Mutating a minibinder against an acyl carrier protein

The target is an acyl carrier protein from Actinomycetes: MSETTAAPSKEDVVEMISGYRAQVSKADTEDLDSLELAWLLHQAEQRYGVELDLDDADLSRMHTVAGAAQVLADLVGGRGDG

The starting binder is a helical minibinder of 74 residues: NPNESISEVAGEVAEKMELLVSGYKKAGIPVSDKIIDKIIDAVLELAKEKNPLLYRMLDGDKAALKRYILALAQ

A model of the two together, with the target as the first chain:
């Protein structure tokens, strides 16, 4: 039980989509298509046990692995200090 | 849950594509462009009913849906 309550990192995003990419035989790329993003959101909700309430602004920033990691970090960890 | 979340509906969309592709394959029906279009329409209708934001995301990138369907059909 290493305290892994930290927000999702780029490594976490890559790990969460790697199973999907292997399943569809898709090459590594920094760009995320809409289905990879949808898969990522499903995996992140399951993995972190939170509901993800995304809007258009959030989705518009999630076209890349780096952008997705930032948005997820904001949703999972960045507001959790309340 | 009064509304299904985007992640929950995304899982349902993926499952529906998997089931439809599996069904066509079991029926001996090739996953042609016409079949792909039918599958895309079905999953977009599901998304539109349950989460309009997910619907807009997927409707704007149907190529991603086609890629997944083709991979499932292999």
């Amino acid at each position: 039980m290493s305290e892994t309550t930290a927000a999702p990192s780029k490594e976490d995003v890559v790990e969460m989509i790697s199973g999907y990419r292997a399943q569809v035989s898709k090459a590594d790329t920094e760009d995320l298509d809409s289905l990879e993003l949808a898969w990522l959101l499903h995996q992140a909700e399951q993995r972190y046990g939170v509901e993800l309430d995304l809007d258009d602004a959030d989705l518009s920033r999630m076209h890349t692995v780096a952008g997705a990691a930032q948005v997820l970090a904001d949703l999972v960890g960045g507001r959790g200090d309340g | 849950n009064p509304n299904e979340s985007i992640s929950e509906v995304a899982g349902e969309v993926a499952e529906k594509m998997e089931l439809l592709v599996s069904g066509y394959k079991k029926a001996g029906i090739p996953v042609s462009d016409k079949i792909i279009d039918k599958i895309i329409d079905a999953v977009l209708e599901l998304a539109k009913e349950k989460n309009p934001l997910l619907y807009r995301m997927l409707d704007g990138d149907k190529a991603a849906l086609k890629r997944y369907i083709l991979a499932l059909a292999q």

The site centres on the target's hydrophobic Leu35, Leu37, Ala38 and Leu41, along with Tyr20, Val24 and Leu59, and includes the acidic Asp33, Glu45 and Asp56. The binder meets it mainly through helices 1, 3 and 4. All structures and binding effects here are model predictions, so experiments might show otherwise. Each trial mutates the incumbent, the best binder so far.

1. Does mutating glutamate 8 to arginine and arginine 67 to lysine compromise binding relative to the starting design? Result: No, it's a predicted improvement, and the pair is kept. In helix 1, Glu8 has no lasting contact, whereas Arg8 grazes the target's oppositely charged Glu45. In helix 4, Arg67 forms a salt bridge with target Asp33 but lies against the like-charged Lys26; Lys67 trades both for target Val24. Better charge matching may be the reason, though neither mutation is tested alone.

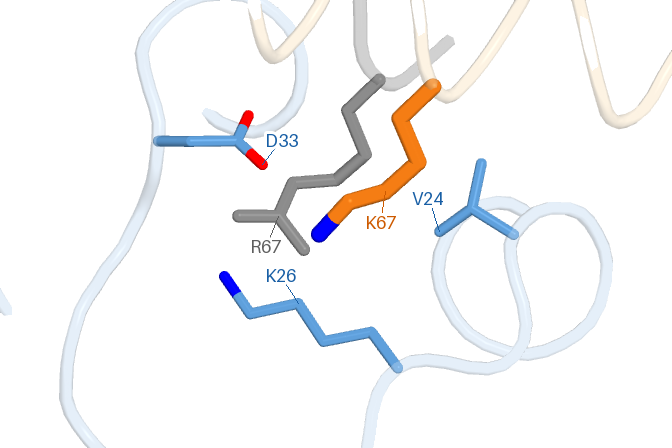
Arginine 67 to lysine near target Val24, Lys26 and Asp33, with the old side chain gray, the new one orange and target residues blue. These views use one predicted model apiece and draw its polar contacts as dashes; the text goes by what most predictions agree on, which may be fewer bonds.

2. Is the effect of alanine 64 to asparagine plus lysine 67 to phenylalanine on affinity positive, negative, or null? Result: Strongly negative, as modelled. The incumbent rests Ala64 on target Asp33 and Lys67 on target Val24. The variant cannot be placed reliably on the target, so there are no new contacts to show which mutation is responsible.

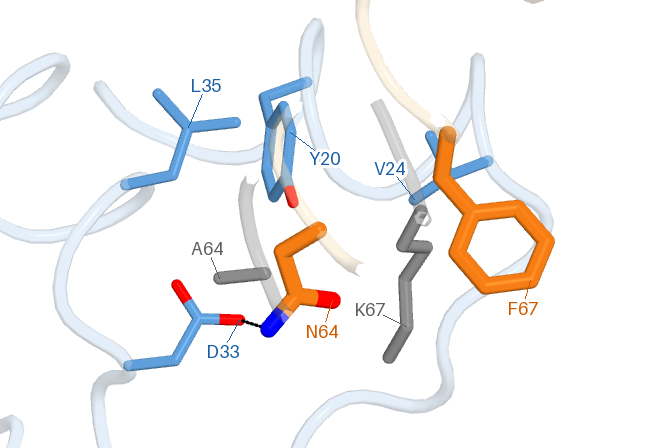
Alanine 64 to asparagine and lysine 67 to phenylalanine, with target Tyr20, Val24, Asp33 and Leu35.

3. With alanine 10 to tryptophan, is binding tightened or loosened? Result: Seemingly neither, in the prediction, so Ala10 stays. The alanine touches only target Ala38, while the tryptophan also reaches Leu35, Trp39 and His42. Losses elsewhere, including the binder's Met17 leaving target Leu35, may cancel the gain.

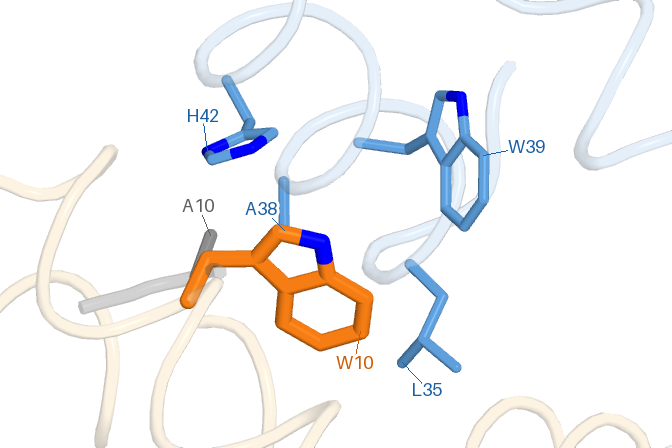
Alanine 10 to tryptophan, with target Leu35, Ala38, Trp39 and His42.

4. Is binding preserved with serine 7 to tyrosine and alanine 64 to tyrosine? Result: No, it's predicted to fall sharply. Ser7, in helix 1, sits against target Leu41 and hydrogen-bonds to Glu45, while Ala64 meets target Asp33. With two bulky rings in their place, no dependable binding arrangement emerges. Crowding at either position is plausible.

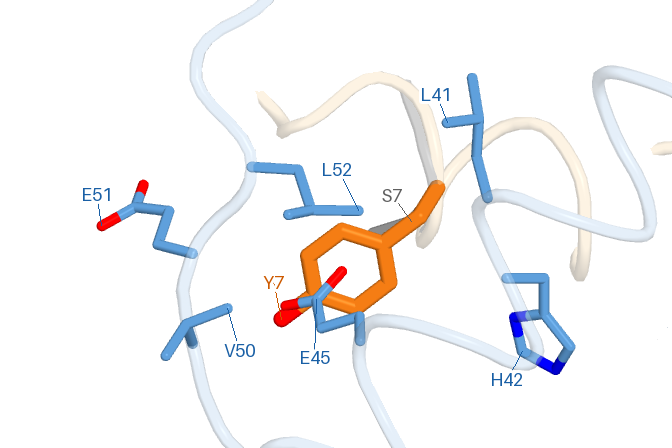
Serine 7 to tyrosine, with the variant laid onto the earlier design's pose near target Leu41, His42, Glu45 and Leu52.

5. Is leucine 53 to histidine with lysine 67 to tryptophan an upgrade over the incumbent? Result: No, it's a large downgrade in computed binding. Leu53, in helix 3, lies against target Asp55 and Leu59, and Lys67 against target Val24. Histidine adds polarity and tryptophan adds bulk, but the variant's placement is too uncertain to tell which matters.

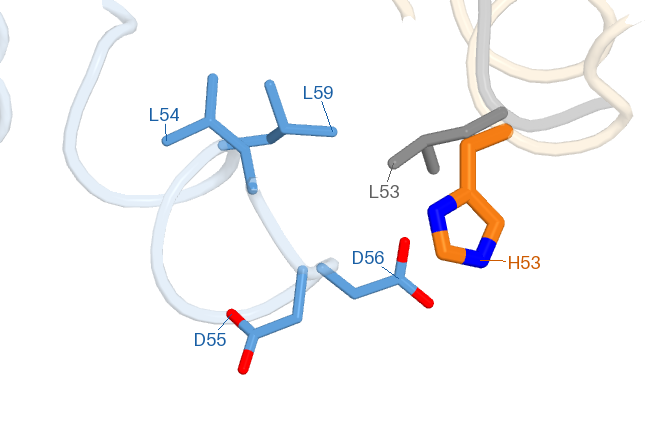
Leucine 53 to histidine, with target Leu54, Asp55, Asp56 and Leu59.

6. Is leucine 65 to isoleucine likely to strengthen binding? Result: Yes, the model suggests so, and this becomes the incumbent. Leu65, in helix 4, presses on target Leu35, which Ile65 only brushes. The binder's Leu72 gains target Gln23, and its Leu58 loses target Ser34. These shifts don't clearly explain the improvement.

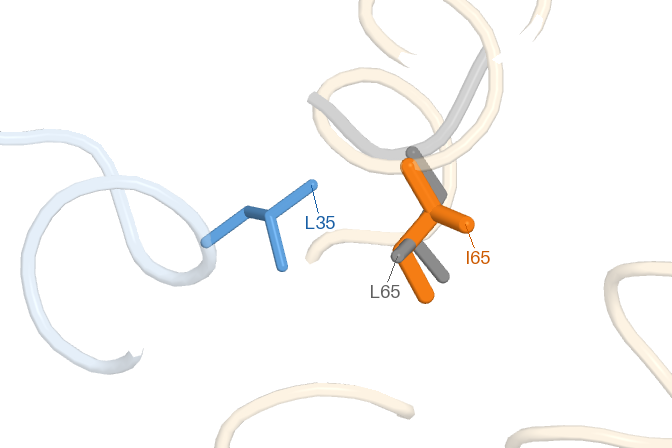
Leucine 65 to isoleucine, beside target Leu35.

7. Does serine 7 to glutamine compromise binding relative to the incumbent? Result: Yes, it's predicted to compromise it severely. Ser7 hydrogen-bonds to target Glu45 and the backbone of Leu52. The longer glutamine loses both bonds and reaches the target's Val50 backbone instead, while the binder's Arg8 loses the salt bridge it now makes with Glu45. Serine's short reach seems to suit this spot.

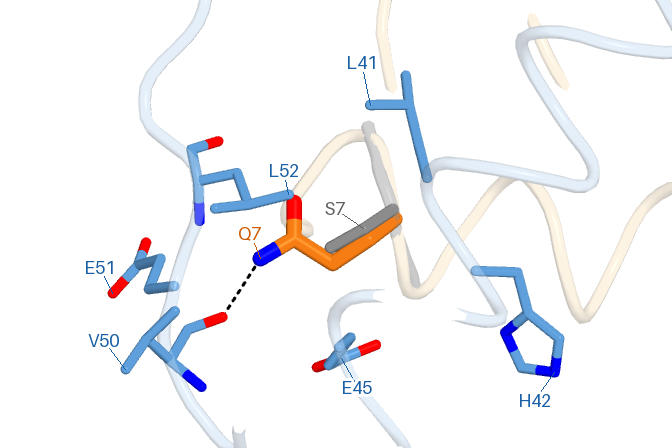
Serine 7 to glutamine, with target Leu41, Glu45, Val50 and Leu52.

8. Is the effect of tyrosine 68 to histidine on affinity positive, negative, or null? Result: Negative, by a wide computed margin. Tyr68, in helix 4, nestles among target Tyr20, Gln23, Val24 and Leu35. Histidine keeps all but Gln23, and nearby the binder's Lys67 loses Val24 and its Ala71 loses Gln23. The smaller, more polar ring probably fills this largely hydrophobic patch less well.

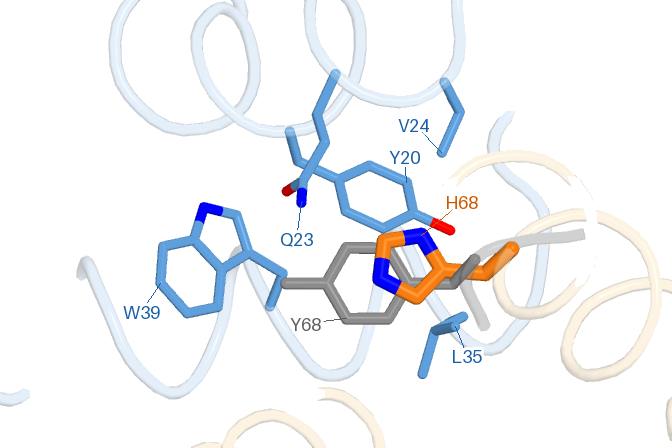
Tyrosine 68 to histidine, with target Tyr20, Gln23, Val24 and Leu35.

9. With serine 7 to histidine, is binding tightened or loosened? Result: Much loosened, by the look of the prediction. No trustworthy complex is found. A rigid ring probably cannot fit where the small hydroxyl bonds to target Glu45 and Leu52.

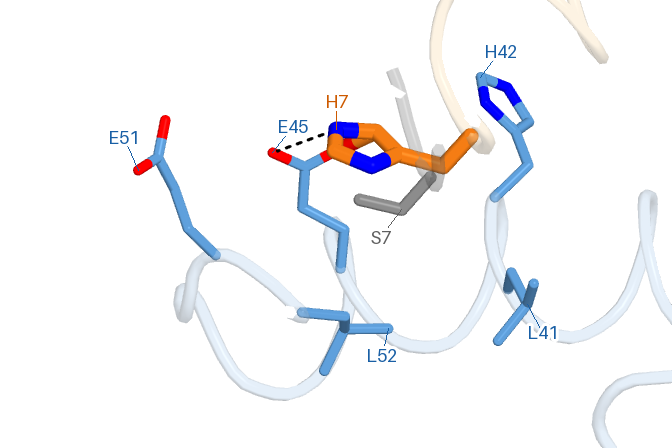
Serine 7 to histidine, with target Leu41, His42, Glu45 and Leu52.

10. Is binding preserved in the alanine 14 to phenylalanine variant? Result: Preserved and greatly improved, as modelled, making this the incumbent. Ala14, in helix 1, makes no consistent contact, but Phe14 reaches target Leu35, Ala38 and Trp39. The ring likely fills a vacant space over hydrophobic surface and, unlike Trp10 earlier, it costs no contacts elsewhere.

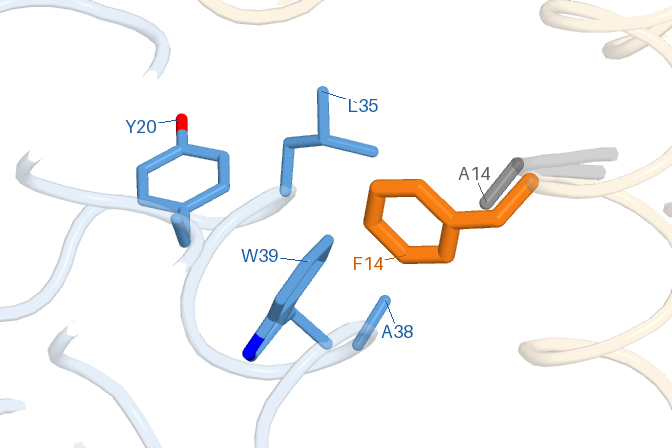
Alanine 14 to phenylalanine, with target Tyr20, Leu35, Ala38 and Trp39.

11. Is tyrosine 68 to arginine an upgrade over the incumbent? Result: No, it's a predicted downgrade. Arginine retains target Tyr20, Val24 and Leu35 and hydrogen-bonds to Gln23, but misses Trp39, which Tyr68 now touches. The binder's Ala71 also loses its backbone hydrogen bond to Gln23. A flexible, charged chain appears a poor substitute for the ring.

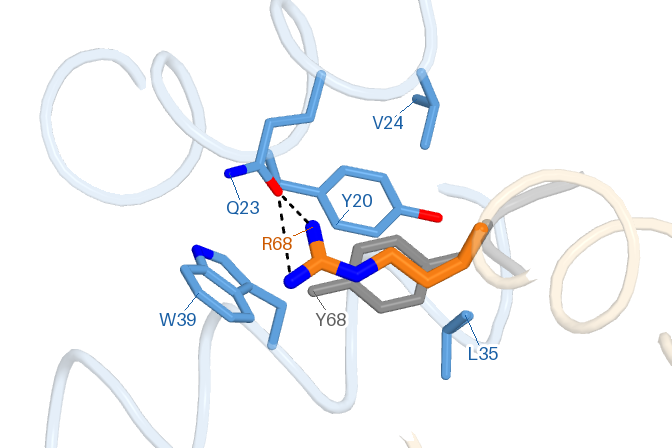
Tyrosine 68 to arginine, with target Tyr20, Gln23, Val24, Leu35 and Trp39.

12. Is glycine 11 to histidine with phenylalanine 14 to serine likely to strengthen binding? Result: No, it's expected to weaken it greatly. Gly11 only skims target His42, whereas His11 leans on it and adds a hydrogen bond. Ser14, however, gives up target Leu35, Ala38 and Trp39. Trial 10 points to the lost ring as the likelier cause, though His11's own effect is unknown.

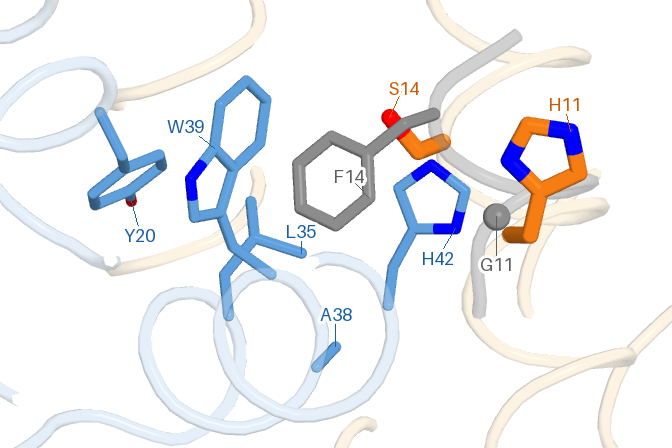
Phenylalanine 14 to serine and glycine 11 to histidine, with target Leu35, Ala38, Trp39 and His42.

13. Does leucine 53 to phenylalanine compromise binding relative to the incumbent? Result: Yes, modelled binding is weaker. Leucine contacts target Asp55 and Leu59, while phenylalanine meets only Asp56. Exchanging a hydrophobic partner for an acidic one may be the cost.

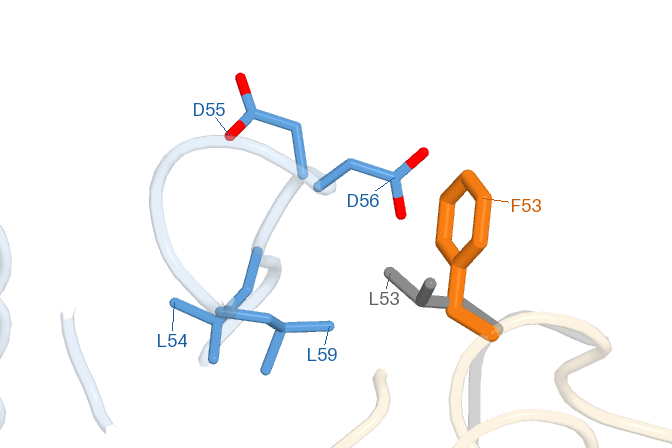
Leucine 53 to phenylalanine, with target Asp55, Asp56 and Leu59.

14. Is the effect of isoleucine 65 to tryptophan plus tyrosine 68 to threonine positive, negative, or null? Result: Negative for predicted affinity. Trp65 meets target Leu35 more fully than isoleucine does. Thr68 keeps Leu35 and hydrogen-bonds to target Tyr20, but falls short of Gln23, Val24 and Trp39. The added bulk may fail to replace tyrosine's coverage, although the two effects cannot be separated.

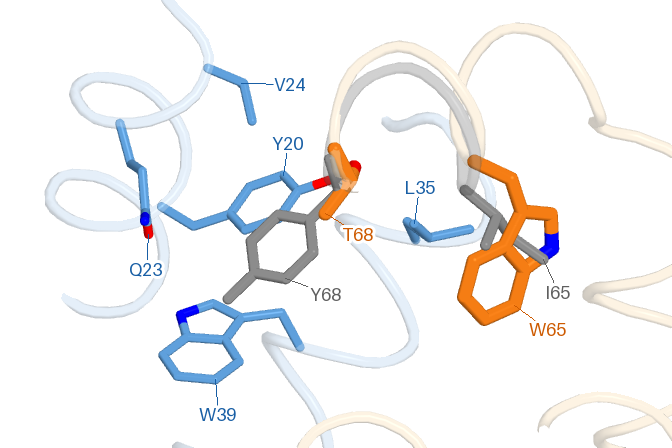
Tyrosine 68 to threonine and isoleucine 65 to tryptophan, with target Tyr20, Gln23, Val24, Leu35 and Trp39.

15. With alanine 71 to glutamate, is binding tightened or loosened? Result: Seemingly neither, as computed, so Ala71 stays. Both residues touch target Gln23 and Val24 from helix 4 and hydrogen-bond to Gln23 through their backbone. Such a bond needs no particular side chain, which may explain the tolerance.

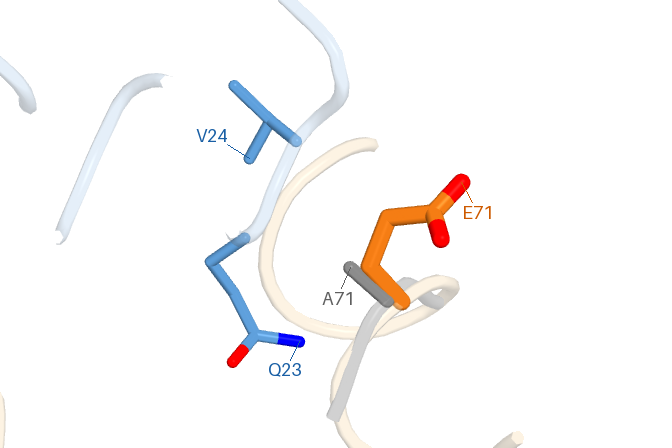
Alanine 71 to glutamate, with target Gln23 and Val24.

16. Is binding preserved in the isoleucine 65 to valine variant? Result: Yes, it's predicted to be essentially preserved, and the incumbent stands. Both beta-branched side chains only graze target Leu35, so isoleucine's extra carbon appears to add little.

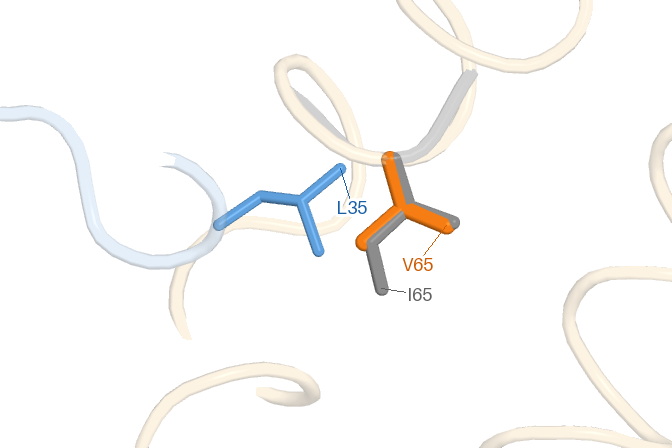
Isoleucine 65 to valine, beside target Leu35.

17. Is serine 7 to lysine an upgrade over the incumbent? Result: No, it's a steep downgrade in modelled binding. Lysine touches target Glu45 without forming a salt bridge, and loses serine's hydrogen bonds to Glu45 and Leu52. The binder's Ser5 also leaves target Glu51, and its Ile6 leaves target Leu54. Fit seems to outweigh complementary charge here.

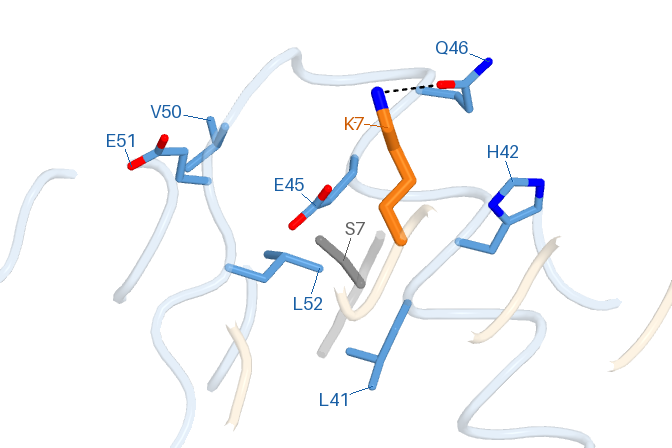
Serine 7 to lysine, with target Leu41, His42, Glu45, Glu51 and Leu52.

18. Is isoleucine 6 to arginine likely to strengthen binding? Result: No, it's predicted to weaken it sharply. Ile6, in helix 1, sits among target Leu41, Leu54 and Leu59. Arginine packs against Leu41 alone and hydrogen-bonds to the Leu54 backbone, while the binder's Ser5 and Ser7 lose their bonds to target Glu51 and Leu52, respectively. A charge probably sits poorly in this leucine cluster.

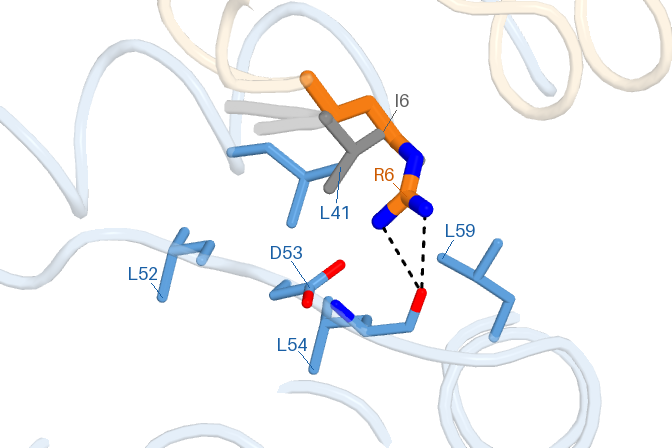
Isoleucine 6 to arginine, with target Leu41, Leu52, Leu54 and Leu59.

The best design overall is the incumbent from trial 10: NPNESISRVAGEVFEKMELLVSGYKKAGIPVSDKIIDKIIDAVLELAKEKNPLLYRMLDGDKAAIKKYILALAQ

It carries glutamate 8 to arginine, alanine 14 to phenylalanine, leucine 65 to isoleucine and arginine 67 to lysine. Its interface is modelled with confidence, and its predicted binding is far better than the starting design's.

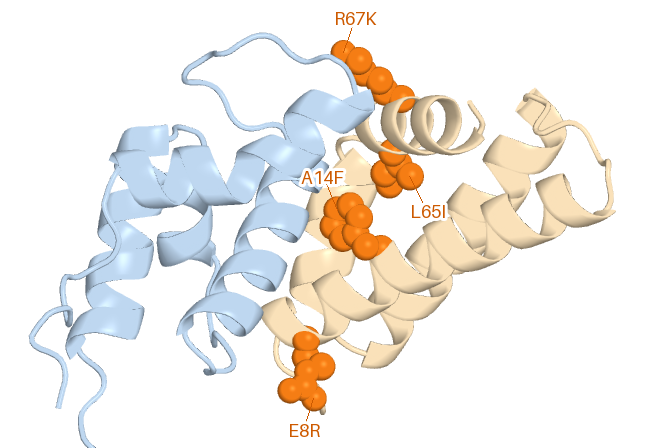
The final complex, with the target pale blue, the binder pale orange and side chains that differ from the start as orange spheres.

The predictions favor a binder that covers the target's hydrophobic surface with well-placed rings: Phe14 over Leu35, Ala38 and Trp39, and Tyr68 over the patch around Tyr20 and Val24. They favor aliphatic side chains at binder positions 6 and 53, facing the target's leucines, and a small hydrogen-bonding serine at 7. Arg8, which ends up salt-bridged to target Glu45 and Glu51, is favored together with Lys67. Position 65 accepts isoleucine or valine, while tryptophan at 10 and glutamate at 71 are tolerated without gain. The predictions argue against enlarging Ser7, putting arginine at 6 or a ring at 53, and giving up Phe14 or Tyr68, even when the variant gains a hydrogen bond.